Engineer: The target is a CorA family divalent cation transporter from Burkholderiaceae.

Target sequence: MDLIVQTYGADTSGMVCGFRFTPGGAGAMLDAEAAAAWPRTCRARDASAADDFVWLHFNLAHGASERWMRTHLGLPDSFFAFLHEGSRSTRIEQEDGALRAIVNDVMFNLELTPSEIATLFVHVERRIMVTARMKPLRSVDTLRACVRDGERFRSPAELLVHLLRDQADLLIQ

Starting minibinder: MSEEEEEEAEILERLAEYRVKAIREADNVLSALVAFIKFIKAFEEHFAERDRDLYKIVKPAFTRVAEELEERLNE

Computed backbone of the complex, before any changes:
Amino acid sequence: MDLIVQTYGADTSGMVCGFRFTPGGAGAMLDAEAAAAWPRTCRARDASAADDFVWLHFNLAHGASERWMRTHLGLPDSFFAFLHEGSRSTRIEQEDGALRAIVNDVMFNLELTPSEIATLFVHVERRIMVTARMKPLRSVDTLRACVRDGERFRSPAELLVHLLRDQADLLIQ
Amino acid sequence: MSEEEEEEAEILERLAEYRVKAIREADNVLSALVAFIKFIKAFEEHFAERDRDLYKIVKPAFTRVAEELEERLNE
């Protein structure tokens, strides 16, 4: 049992899922190796000719995920400062064409003790959305399902809108 | 609707109106997303404990703000 998981499902990246999109097209599965190459892929192409983008989602409870993101994705130190601060409330920063946010999952209050808050950490740029969480989030699982079912997205911003709107819908049922 | 519900509806309506306008007037998509997340933040600050009895006023407000963001993405 343990050996089989280590052989087939062992994830040294902490990446829960990855997808690559052509704008307006369906997402295709992207494994951790391809995801690690994405910054180089972006630098190798004319930005005006290559508008593909990726969504990478990480499990922060996995001990390797922060190091993997630091090593491979070129995310700014301020994103990792967000991860380490945690948050009692939603926060947002915009810098140099990038958006970073901590968004608390208000729907978790339906099941939670007052001391437990579900949190989504987000970094968005033109060609990449990175999301990270400690606990599984229904909004993320819903977006994963939509992508696997062929729903089309035009940009990382549209993916983030889907996540945020789904949270709001669950809040108001 | 009770007087408390009417007051909360007015507050939420004003928050949504402000954010719809901010999203519409944003310089770019990232700024529009910032405005939307600020709406979520304002909601948290004003409704720290969720009250399911507010469903009838919360859903329309979030829908308006989300629709404006979606329209902005299509521009």

Every structure and binding outcome here is a prediction, with no measurement behind it.

I'm tempted to drop L33T+I37V+R50H+L73V. Would that mean missing a better predicted binder?

Analyst: No, drop it; predicted binding declines. These changes trim hydrophobic side chains on the binder's helices 2 and 3 and replace a loop arginine. Neither design is placed reliably on the target, so contacts offer no explanation.

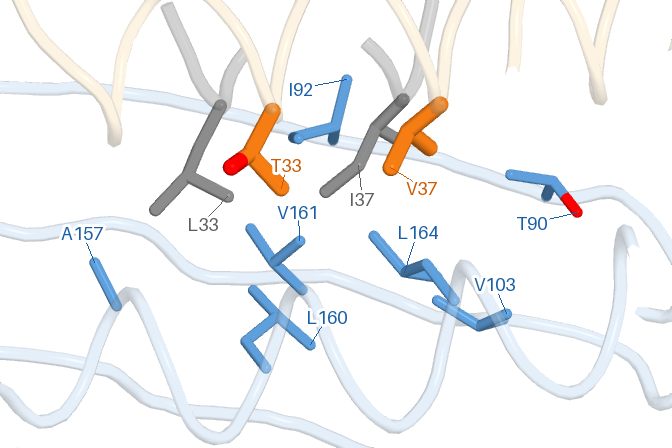
Binder changes I37V and L33T near target I92, L160 and L164, with old side chains gray, new ones orange and target residues blue. Dashes in these pictures mark polar contacts in a single prediction; some don't hold up in repeat predictions, and the text doesn't count them.

Engineer: Would V58Q+F62W be expected to raise or lower binding?

Analyst: Neither, most likely. On helix 3, W62 rests against target A168 and L171, while Q58 finds no lasting partner. The starting design remains the current lead.

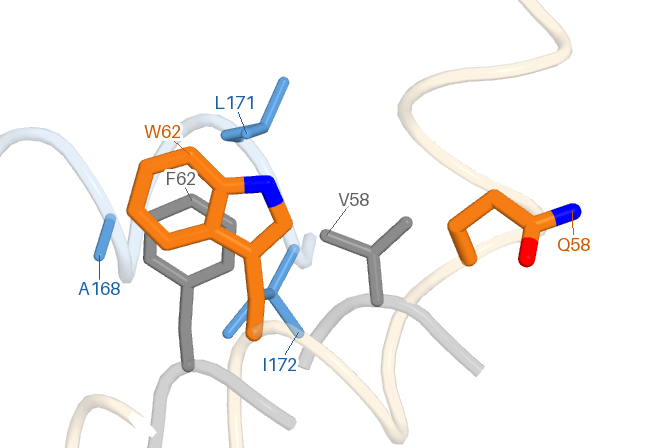
F62W and V58Q beside target A168, L171 and I172.

Engineer: Does L33V+T63H tend to improve or spoil modelled binding?

Analyst: It tends to improve it, and becomes the current lead. The binder now has a credible placement, with V33 on helix 2 meeting target L160, a hydrophobic match. H63 on helix 3 makes no consistent contact, but neither change can be credited alone.

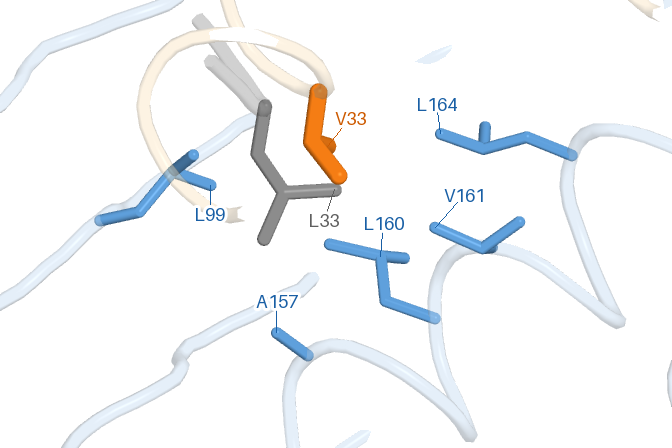
L33V near target L99, L160 and L164.

Engineer: Should K41L+R52F+E70D+L73T be considered a downgrade from the current lead?

Analyst: Yes, a predicted downgrade, and the placement becomes uncertain. In the lead, binder K41 and R52 hydrogen-bond to the backbone of target T90 and E111, respectively. Binder E70 forms a salt bridge with target R165, and L73 lies against target E158 and V161. Disturbing these together may cost too much.

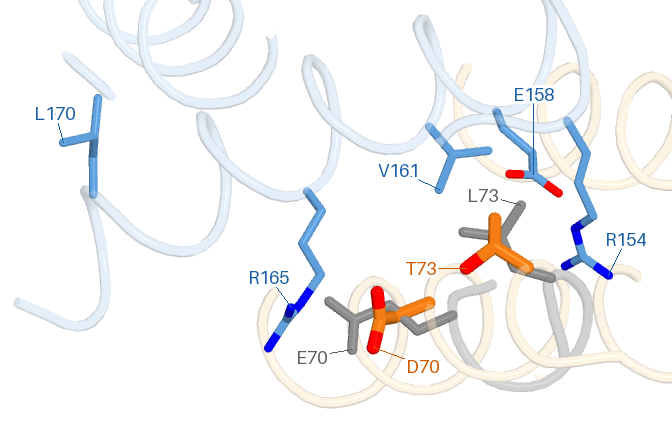
L73T and E70D near target E158, V161 and R165.

Engineer: Is V34A expected to increase affinity?

Analyst: Yes, an increase is expected, so it carries forward. On helix 2, valine presses against target I92, Q94 and L99, whereas alanine only grazes them. Binder K59 gains target I172 as binder I40 leaves T90. Perhaps less bulk lets the helices settle better.

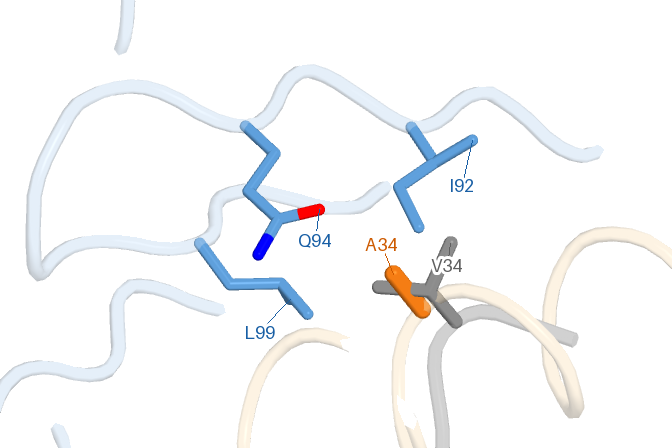
V34A facing target I92, Q94 and L99.

Engineer: Tell me whether I37V+R52K+F62L+E70S leaves predicted binding better or worse.

Analyst: Far worse, with no dependable placement. In the lead, binder I37 nestles among target I92, L99 and L164, F62 meets target F108, and E70 pairs with target R165; R52 only brushes target E111. Shrinking two hydrophobic contacts while removing a salt bridge plausibly explains the loss.

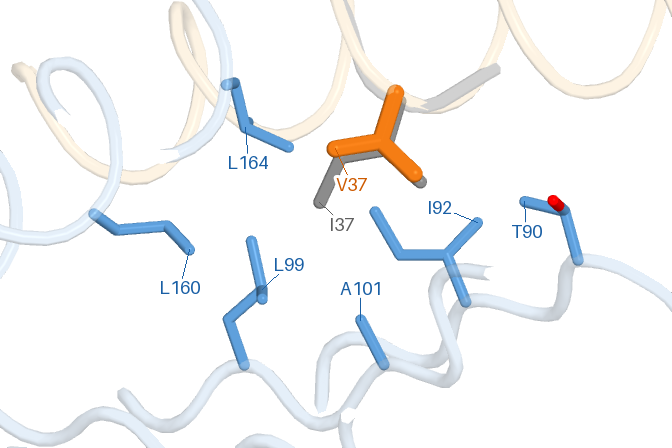
I37V among target I92, L99 and L164.

Engineer: Would dropping E67D+E70T mean missing a better predicted binder?

Analyst: Yes, keep it as the current lead; it is predicted to bind better. The salt bridge to target R165 moves along helix 3 from position 70 to 67, previously unengaged. T70 and the backbone of binder A66 also hydrogen-bond to that arginine, so the gain may come from surrounding it with polar partners.

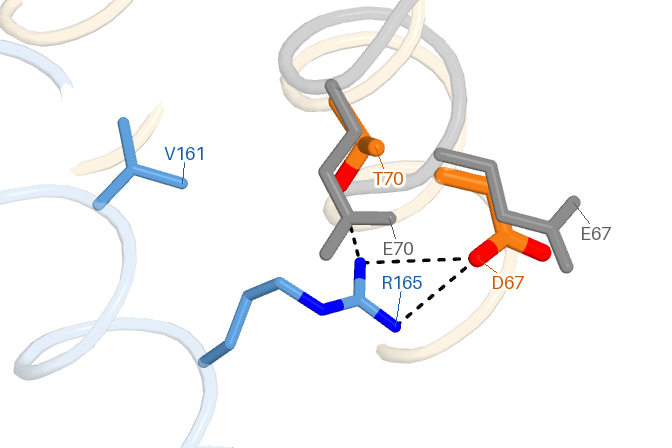
E70T and E67D near target V161 and R165.

Engineer: Would L30M+K41F be expected to raise or lower binding?

Analyst: Neither, most likely, so the lead stands. Binder residue 30 shifts from target A98 to V124 and E125. F41 spreads over target T90, R91 and I92, but both it and binder E44 lose their hydrogen bonds to T90. Added surface contact may just offset those losses.

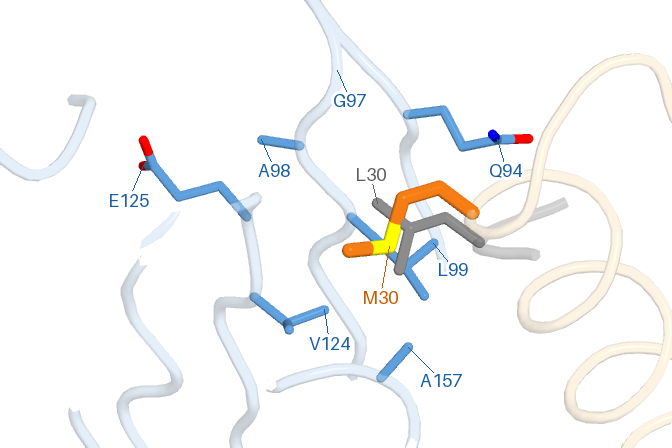
L30M near target A98, V124 and E125.

Engineer: Does E44S+T70I tend to improve or spoil modelled binding?

Analyst: It tends to spoil it. Binder E44 hydrogen-bonds to target T90 and N104, while the shorter serine only skims N104 through V106. I70 reaches target V161 but has no hydroxyl for R165. Either polar loss could be responsible.

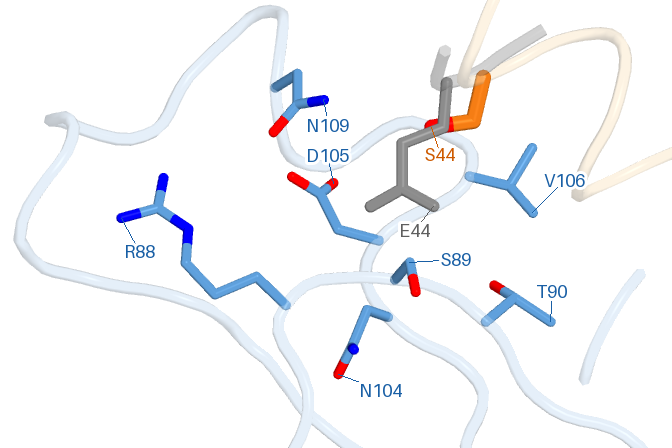
E44S near target T90, N104 and V106.

Engineer: Should S31E be considered a downgrade?

Analyst: No, the prediction is essentially a lateral move, and the lead keeps serine. This helix 2 residue trades a hydrogen bond with target Q94 for a glancing touch. New contacts elsewhere, including binder F43 with target L110, may compensate.

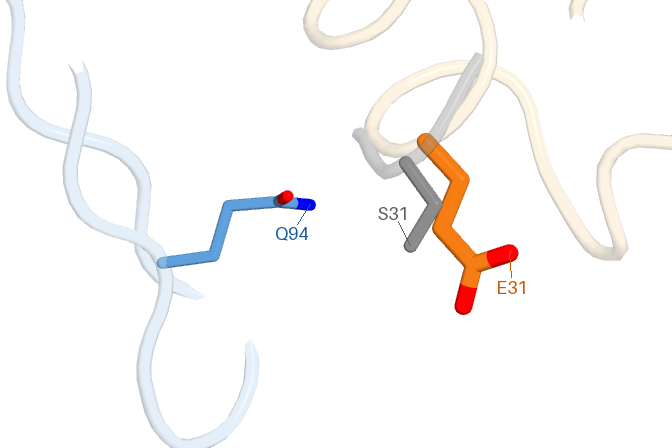
S31E beside target Q94.

Engineer: Is F36N+L73V expected to increase affinity?

Analyst: No, a decrease is expected. Binder N36 still meets target L164, though a polar amide suits leucine poorly. V73 retains target E158 and V161 and adds a backbone hydrogen bond to R154. However, binder A66 and T70 lose their hydrogen bonds to target R165, which may also matter.

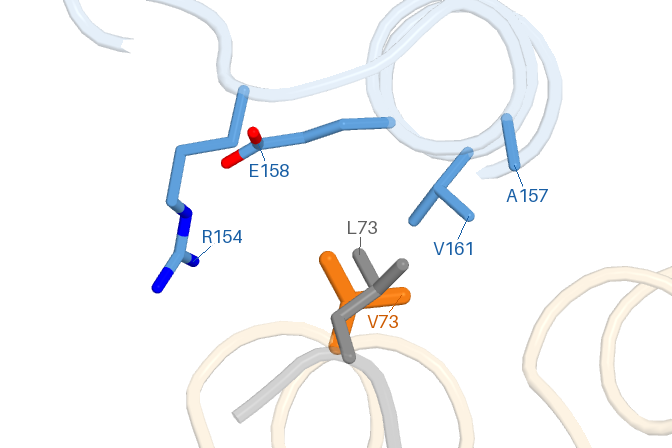
L73V near target R154, E158 and V161.

Engineer: Tell me whether K38I+E44N+A48M+N74D leaves predicted binding better or worse.

Analyst: Neither; it looks about equal, and the lead stays. Binder residue 38 still contacts target I92. N44 gives up hydrogen bonds to target T90 and N104 and lies against V106, joined by the previously idle loop residue 48. Binder D74 turns a hydrogen bond with target R154 into a salt bridge. Gains and losses seem to cancel.

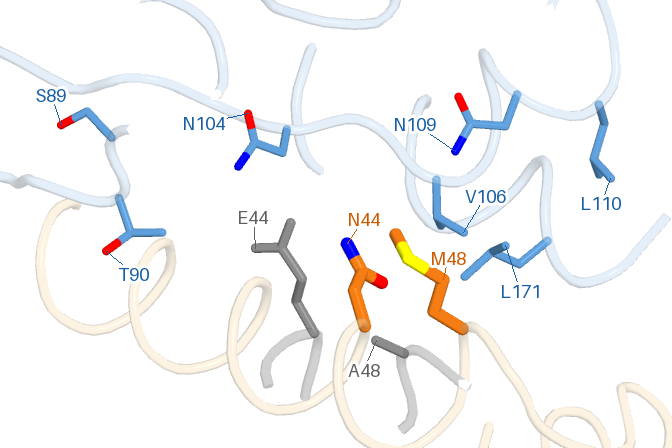
E44N and A48M near target T90, N104 and V106.

Engineer: I'm tempted to drop K41R+F62G. Would I miss a better predicted binder?

Analyst: No, drop it; predicted binding falls sharply and the placement becomes unreliable. In the lead, binder K41 hydrogen-bonds to the backbone of target T90, and F62 covers target A168 and L171. Glycine removes that ring and can destabilize a helix, making it the likelier culprit, though it is not isolated.

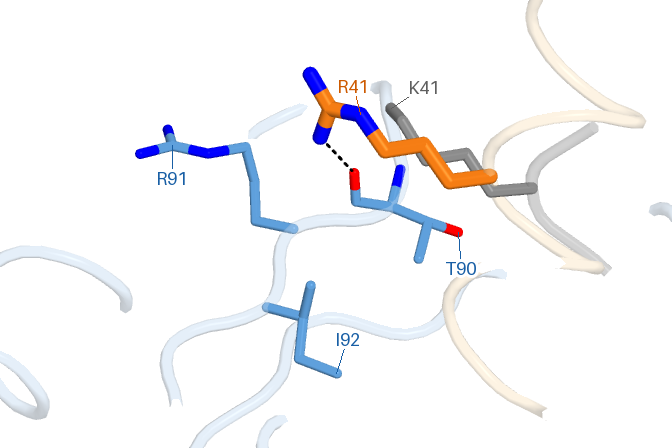
K41R beside target T90, R91 and I92.

Engineer: Would Y55R be expected to raise or lower binding?

Analyst: Raise it, most likely, making this the current lead. On helix 3, tyrosine leans on target L171, whereas arginine hardly reaches it. The contacts don't explain this gain.

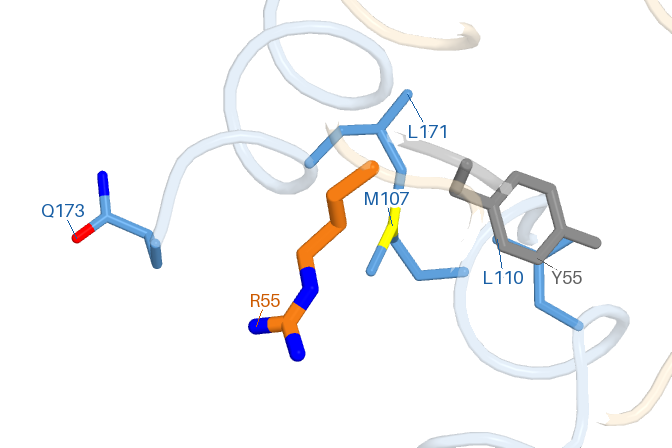
Y55R near target L110 and L171.

Engineer: Does L30Y+F36L+E49S+D51S tend to improve or spoil modelled binding?

Analyst: It tends to improve it, so all of these carry forward. Binder L30 touches target G97 and A98; tyrosine spans G97, L99, V124 and E125 and hydrogen-bonds to the backbone of R126. Binder L36 keeps a hydrophobic contact with target L164, and loop positions 49 and 51 remain unengaged. Tyrosine's reach is a plausible cause, but no candidate isolates it.

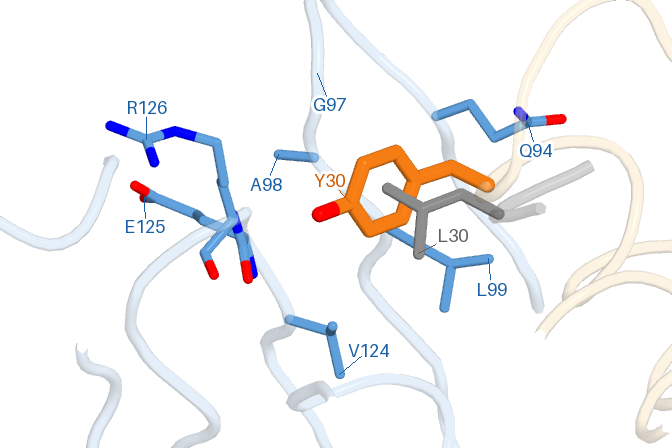
L30Y near target G97, L99, V124, E125 and R126.

Engineer: Which design is best overall?

Analyst: That one, predicted to bind far better than the start, with a confidently modelled interface. It carries L30Y+L33V+V34A+F36L+E49S+D51S+Y55R+T63H+E67D+E70T.

Final sequence: MSEEEEEEAEILERLAEYRVKAIREADNVYSAVAALIKFIKAFEEHFASRSRDLRKIVKPAFHRVADELTERLNE

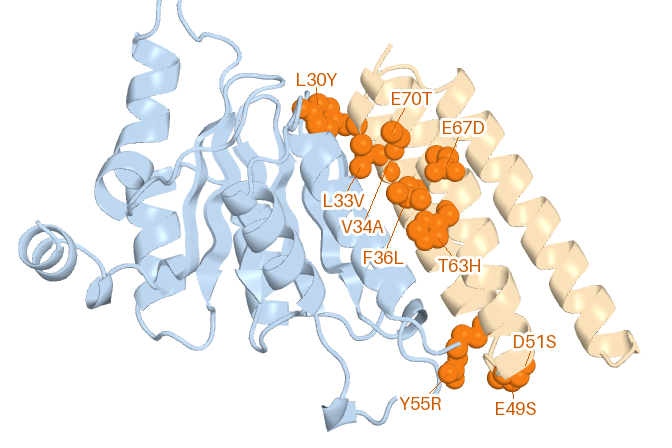
The final complex, with the target pale blue, the binder pale orange and side chains that differ from the start as orange spheres.

Engineer: What does this target want from a binder?

Analyst: The predictions favor a hydrophobic center with polar edges, presented by helices 2 and 3. On helix 2, that means tyrosine at 30 by target V124 and R126, and a small residue at 34 by Q94. Binder V33, L36 and I37 meet target L99, L164 and I92, while F39, I40 and F43 gather around M107. Binder K41 and E44 hydrogen-bond to target T90, though both can be replaced when other contacts compensate.

On helix 3, they favor an aromatic at 62 against target M107, L164 and A168, arginine over tyrosine at 55, and leucine at 73 by target A157 and E158. Target R165 is served by binder H63, D67, T70 and the A66 backbone.

Avoid shrinking binder 37, 62 or 73, making 33 or 36 polar, or removing R165's partners. These warnings are tentative, since each comes from candidates with several changes at once.